Biochemist: The target is the Pathogenicity locus protein: MAFSELEKEQLLQLKYVGDKIIERLQQMELDSFEKLRNSNLDEILNKGALLTGSSCWKNSHQAKTAIQNILAWVNQS

The starting antibody Fv has heavy (HC) and light (LC) chains, each numbered sequentially: VH: QVQLVQSGAEVKKPGASVKVSCKASGYTFLRHIMNWVRQAPGQGLEWMGNIYPAFGDTNYNEKFKNRVTMTRDTSTSTVYMELSSLRSEDTAVYYCARDSHTGFAYWGQGTLVTVSS VL: DIVMTQSPDSLAVSLGERATINCKSSQSLYDEFSDITYLTWYQQKPGQPPKLLIYWASNRASGVPDRFSGSGSGTDFTLTISSLQAEDVAVYYCQNDDPISTTFGGGTKVEIK

A model of the two together, with the target as the first chain:
């Protein structure tokens, strides 16, 4: 399963969100807006650290803000 | 179209405070970070901080942290920057600049604040 | 804090010639998690607010002429104007685009020789 083209297009317009962030979310099986709504910032950052084998992902201001922007987007009515 | 309109020029004495407004239109106000950048005469750009309009969360440049306050009024789509304990070196043009996917793509016209005795 | 150092402070170039502006950051601007280098260039003409030119080190913003290009990676970056036009007389700034602590370079003034 993967993000639809419409979902990708919407996410790519968010500040700090590029193709790699979308790729990492899909690798974490967070590949739809519904799955993202059922998650939270700490969970996603932890999965990202496990995926990459590096805790540096948690310390990236841009990556953290990208995830926050995505969660804000998918959780708005 | 995105438009940022700032309040007019101010003349202040040392020790006073100034509050500059930036009224936004042409986009969803709550979705975009607003930045404040100043420029002293003949000098470069200096980032002062930003505000996330949805909840009013702020990040301040450490240089100004004890003297700057950024707020917003969501009912008027307006952000504010207040700088206290003014000194002559605070004489500058103050800009609001909206964040975008690609950087600070939209800027206000600038507000000259002059601090003199 | 990431320090952004531009060189030269000013540059005089003949019309139609190449202008080259350098920017160096004290730390890498590459974010491995997004695979993006967060280096932005702005142009500022007298009496005007800055105008976005280049984002992510090398991407031209909408409406920016092809003669402007950005290059570099890590800590060393270059803005190139391939054939200087009269309207390109301005001060150019690089920026570390960070949501918590953005910093600007000191600027490079480009003039016609």

Structural biologist: Every structure and binding effect here is computed rather than measured.

Biochemist: Should we consider LC D35M/Y38N/D98E a downgrade from the starting design?

Structural biologist: Yes, a large predicted downgrade. Originally, LC Asp35 meets target Lys20, LC Tyr38 lies against target Tyr16 and Gln62, and LC Asp98 hydrogen-bonds to target His61. The mutant cannot be placed reliably, so its contacts are unknown. The starting design remains the incumbent.

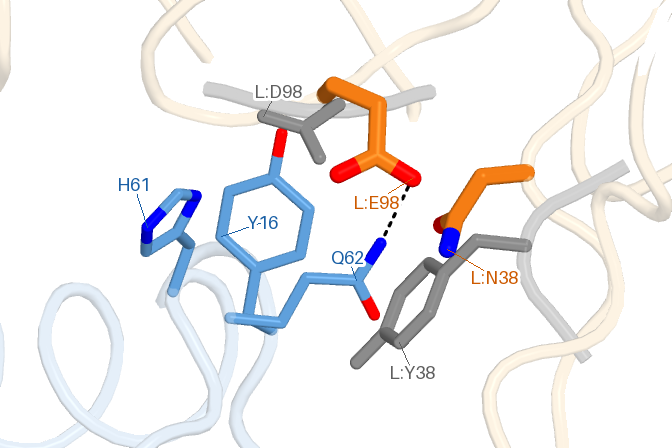
LC D98E/Y38N near target Tyr16, His61 and Gln62, with old side chains gray, new ones orange and target residues blue. In every panel, a dashed line is a polar contact in that particular model; the text counts only contacts that most of the models share.

Biochemist: Rank LC Y38P against the incumbent: which binds more strongly?

Structural biologist: The incumbent, by prediction. Proline keeps target Gln62 but loses Tyr16, and HC Ser100 loses its backbone hydrogen bond to target Lys15. LC Ile36 picks up target Tyr16 and Gln62, apparently without making up for the aromatic ring.

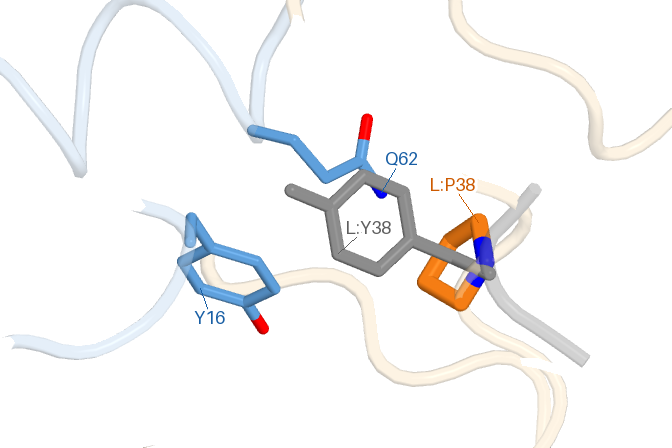
LC Y38P beside target Tyr16 and Gln62.

Biochemist: Tag HC S100R/T102I with LC P99G: better, worse or tie?

Structural biologist: Worse, by a wide predicted margin. LC Pro99 normally nestles among target Tyr16, His61, Gln62 and Thr65. Glycine may loosen that loop, and arginine may repel target Lys15, but no dependable complex emerges to support either idea.

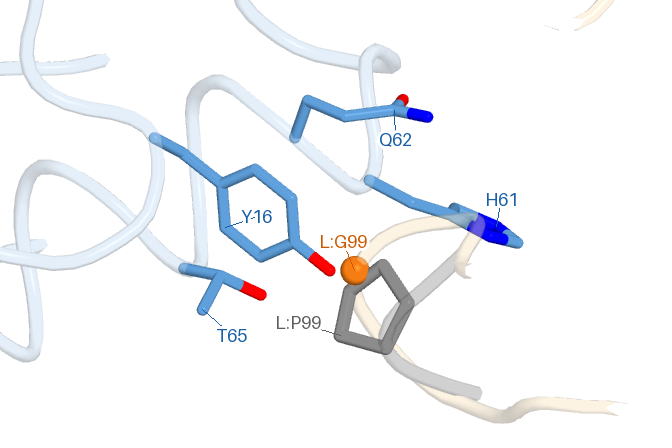
LC P99G among target Tyr16, His61, Gln62 and Thr65.

Biochemist: What happens to binding with HC G103Y and LC D98E/P99S?

Structural biologist: It is predicted to get much weaker. Both LC positions originally touch target His61, while HC Gly103 grazes target Lys15, where tyrosine might not fit. The new arrangement is uncertain, and no single mutation can be blamed.

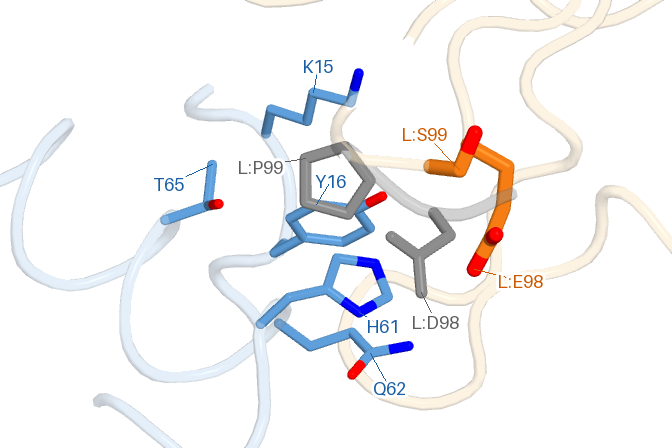
LC D98E/P99S with target Lys15, Tyr16, His61, Gln62 and Thr65.

Biochemist: Does HC R31K/T102Y with LC D97S gain or lose affinity?

Structural biologist: It loses a great deal of predicted affinity. In the incumbent, HC Arg31 engages target Trp73 and Gln76, while LC Asp97 forms a salt bridge with target Lys15 and a hydrogen bond with Tyr16. Removing that negative charge is plausibly costly, though the mutant's placement is unresolved.

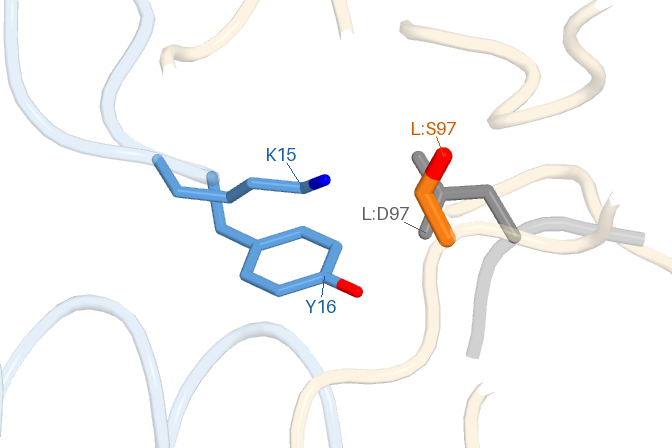
LC D97S beside target Lys15 and Tyr16.

Biochemist: Is HC S100F with LC I36F/D97V a downgrade?

Structural biologist: Yes, a severe one in the predictions. Valine again removes a charged partner of target Lys15, and the phenylalanines add bulk near target Lys15 and Gly18. Either could hurt, but there is no trustworthy structure to inspect.

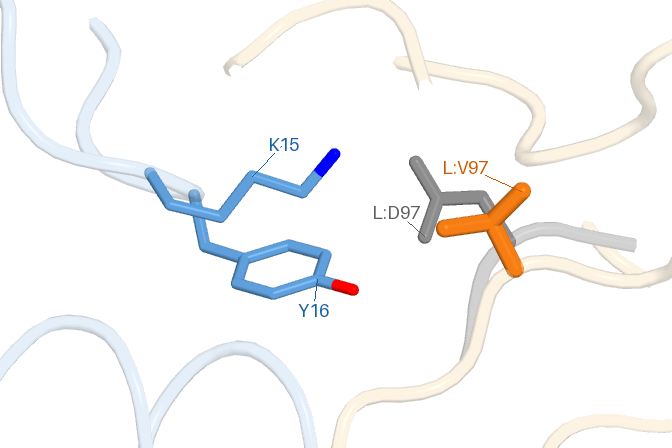
LC D97V beside target Lys15 and Tyr16.

Biochemist: Which binds more strongly, the incumbent or HC R31F with LC F33I/S34L?

Structural biologist: The incumbent is expected to. LC Phe33 touches target Cys56, Trp57, Ser60 and Ala63 and makes a backbone hydrogen bond to Arg24; isoleucine keeps only Cys56 and Trp57. HC Phe31 still touches target Gln76 but loses arginine's hydrogen bond to it. Added contacts, including LC Leu34 with target Gln62, seem not to compensate.

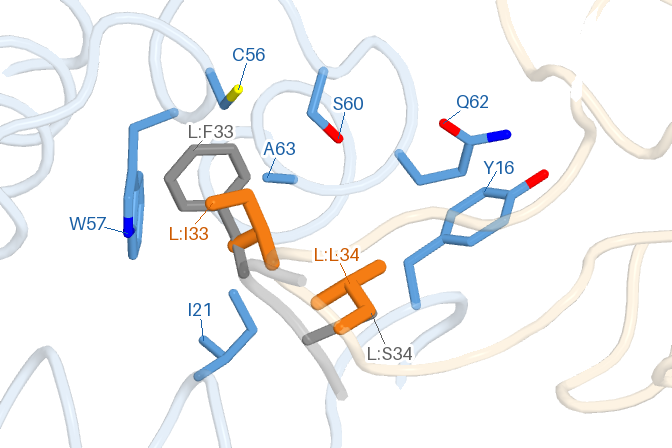
LC F33I/S34L with target Ile21, Cys56, Trp57 and Gln62.

Biochemist: Better, worse or tie for LC F33L/S34N?

Structural biologist: Worse, as modelled. LC Asn34 keeps serine's contact with target Ile21 and adds hydrogen bonds to the target backbone at Tyr16 and Gly18. However, LC Leu33 retains only target Trp57, a loss that may outweigh those bonds.

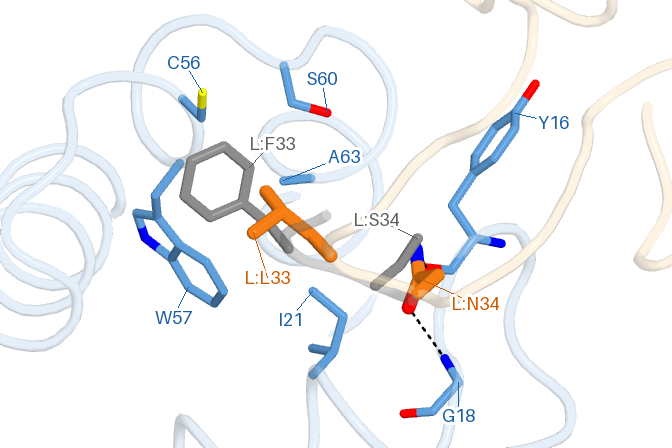
LC F33L/S34N with target Tyr16, Gly18, Ile21 and Trp57.

Biochemist: What happens if we go with LC F33D?

Structural biologist: Predicted binding improves. Aspartate leaves the patch around target Trp57, rests against Lys20 and Ile21, and forms a salt bridge with Arg24. An acid plausibly suits this basic stretch of helix. The binder also shifts, bringing HC Thr28 and Leu30 onto target Gln76 while shedding some LC contacts, so the bridge may not explain everything. This mutant becomes the incumbent.

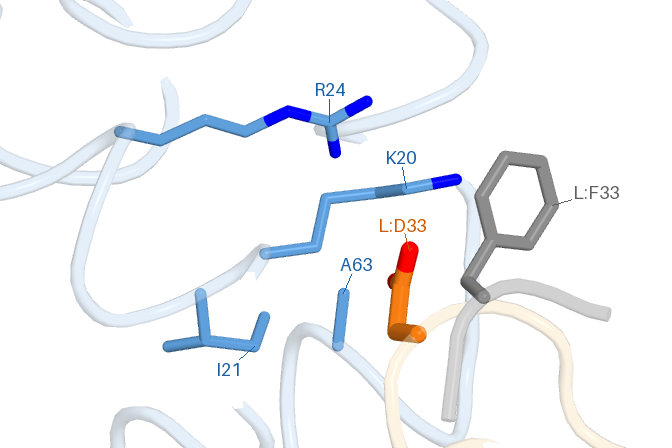
LC F33D, with the old binder laid onto the new pose, near target Lys20, Ile21, Arg24 and Ala63.

Biochemist: Tell me whether HC H101P with LC I100V gains or loses affinity.

Structural biologist: It gains predicted affinity. HC His101 leans on target Lys15, whereas proline only brushes Lys15 and Gln13. LC Val100 touches target His61 just as isoleucine does. These contacts don't explain the gain, though proline might steady its loop. Both mutations carry forward.

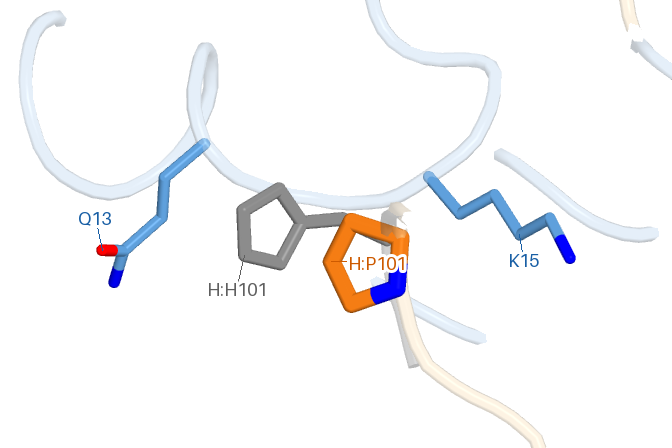
HC H101P near target Gln13 and Lys15.

Biochemist: Should LC A61L count as a downgrade?

Structural biologist: No, the prediction is essentially a lateral move. Neither alanine nor leucine at this spot in the second LC binding loop makes lasting contact with the target. The incumbent keeps alanine.

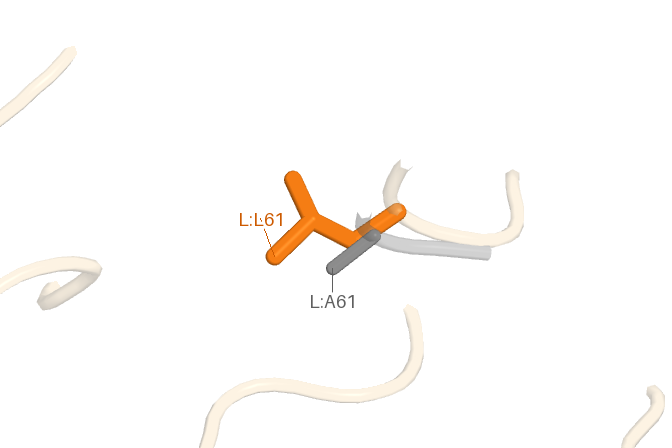
LC A61L, with no target residue close enough to draw.

Biochemist: How does LC E32D/I36K/A61L rank against the incumbent?

Structural biologist: The incumbent has the stronger computed binding. LC Asp32 forms a salt bridge with target Lys20, which glutamate scarcely reaches, and the other two positions still lack steady contacts. Meanwhile HC Thr28, Arg31 and Tyr52 lose interactions with target Gln76, Trp73 and Asn69, respectively. Those losses may outweigh the bridge and the other new contacts.

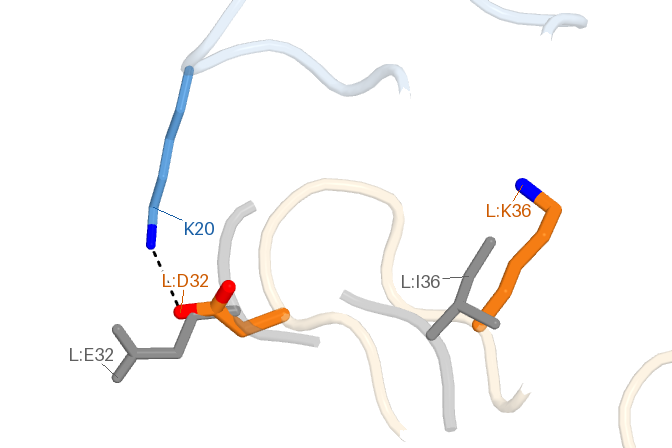
LC E32D/I36K near target Lys20.

Biochemist: Tag HC T28I/G56D/S100D as better, worse or tie.

Structural biologist: Better, by prediction. HC Ile28 keeps threonine's contact with target Gln76, and HC Asp100 keeps serine's backbone hydrogen bond to target Lys15, perhaps adding electrostatic attraction. HC Asp56 makes no steady contact, but neighboring HC Asp57 gains a salt bridge with target Lys64. The credit cannot be divided, and all three join the incumbent.

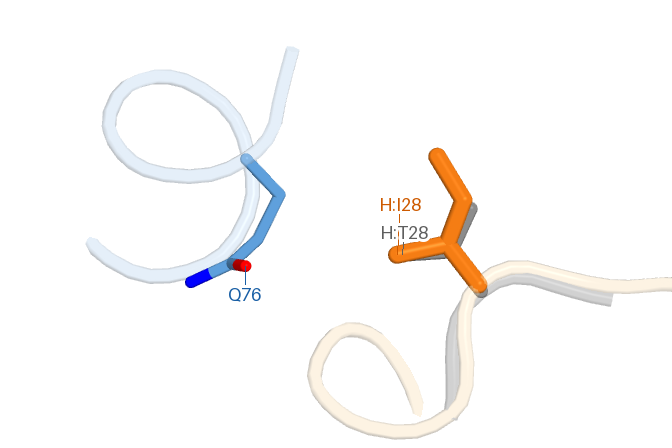
HC T28I beside target Gln76.

Biochemist: What happens to binding with HC P101H and LC P99V/V100D?

Structural biologist: It is expected to stay roughly unchanged. HC His101 adds contacts with target Leu14 and Asn69 and a hydrogen bond to the Lys15 backbone. LC Val99 keeps target Tyr16 and Thr65 but gives up His61 and Gln62, while LC Asp100 still touches target His61. Gains and losses may cancel, and the incumbent stays.

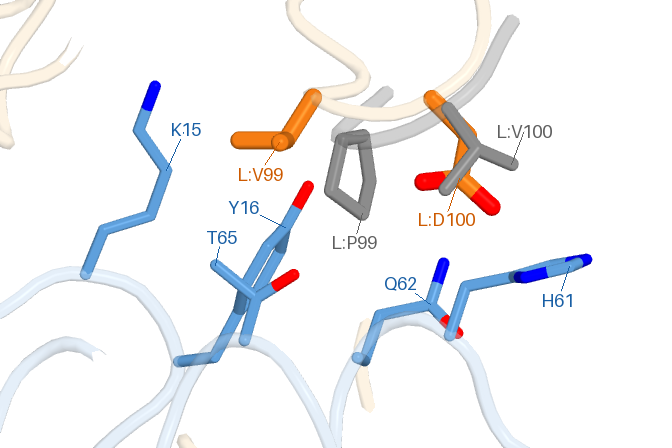
LC P99V/V100D with target Lys15, Tyr16, His61, Gln62 and Thr65.

Biochemist: Does HC P101S with LC D33I gain or lose affinity?

Structural biologist: It loses predicted affinity. HC Ser101 still touches target Lys15. LC Ile33 contacts target Ile21 and Ala63 but cannot form aspartate's salt bridge with target Arg24. That is a plausible cause, although losing proline may also matter.

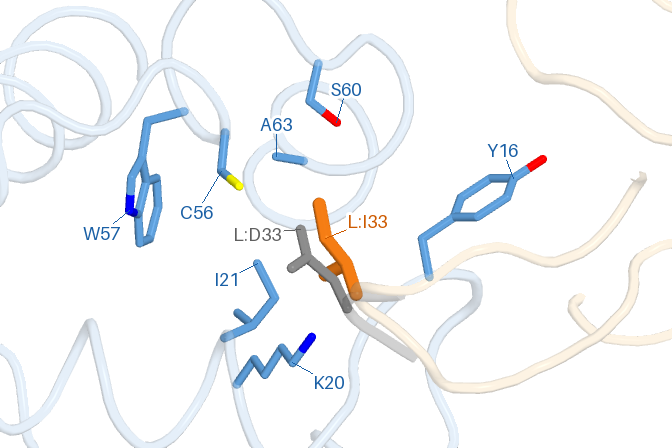
LC D33I with target Lys20, Ile21, Trp57 and Ala63.

Biochemist: Which design is best overall?

Structural biologist: The one carrying HC T28I/G56D/S100D/H101P and LC F33D/I100V, predicted to bind far better than the start: VH: QVQLVQSGAEVKKPGASVKVSCKASGYIFLRHIMNWVRQAPGQGLEWMGNIYPAFDDTNYNEKFKNRVTMTRDTSTSTVYMELSSLRSEDTAVYYCARDDPTGFAYWGQGTLVTVSS VL: DIVMTQSPDSLAVSLGERATINCKSSQSLYDEDSDITYLTWYQQKPGQPPKLLIYWASNRASGVPDRFSGSGSGTDFTLTISSLQAEDVAVYYCQNDDPVSTTFGGGTKVEIK

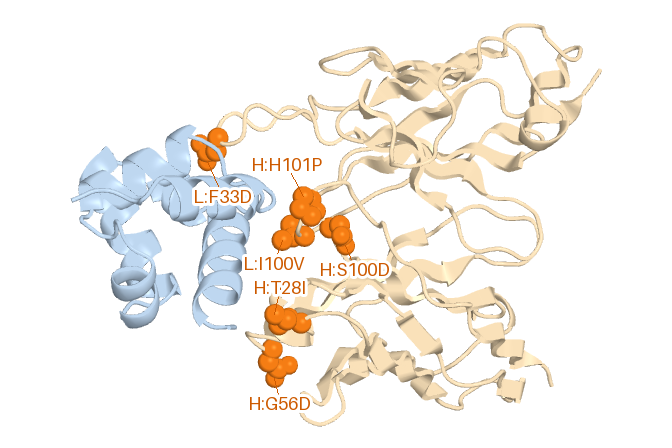
The whole final complex, with the target pale blue, the binder pale orange and side chains that differ from the start as orange spheres.

Biochemist: What does this target want from a binder?

Structural biologist: The predictions favor acids facing its basic residues: LC Asp33 at target Arg24, HC Asp57 at target Lys64, and LC Asp97 and HC Asp99 at target Lys15, with HC Asp100 nearby. Only LC Asp33 shows its benefit as a single mutation.

They also favor rings against the neighboring surfaces: LC Tyr38 and Pro99 at target Tyr16, and HC Tyr52 and Phe55 along the helix bearing target Gln68 and Ala72. HC Ile28 and Leu30 supply nonpolar contact with target Gln76, while HC Arg31 hydrogen-bonds to the target backbone there.

They argue against isoleucine or leucine at LC 33 and against giving up LC Tyr38. Mutants that remove LC Asp97, lengthen LC Asp98, or put glycine or serine at LC 99 fare badly, though always with other mutations present; valine at LC 99 is tolerated in one combination. Finally, a new salt bridge or hydrogen bond need not improve predicted binding when other contacts are lost along the way.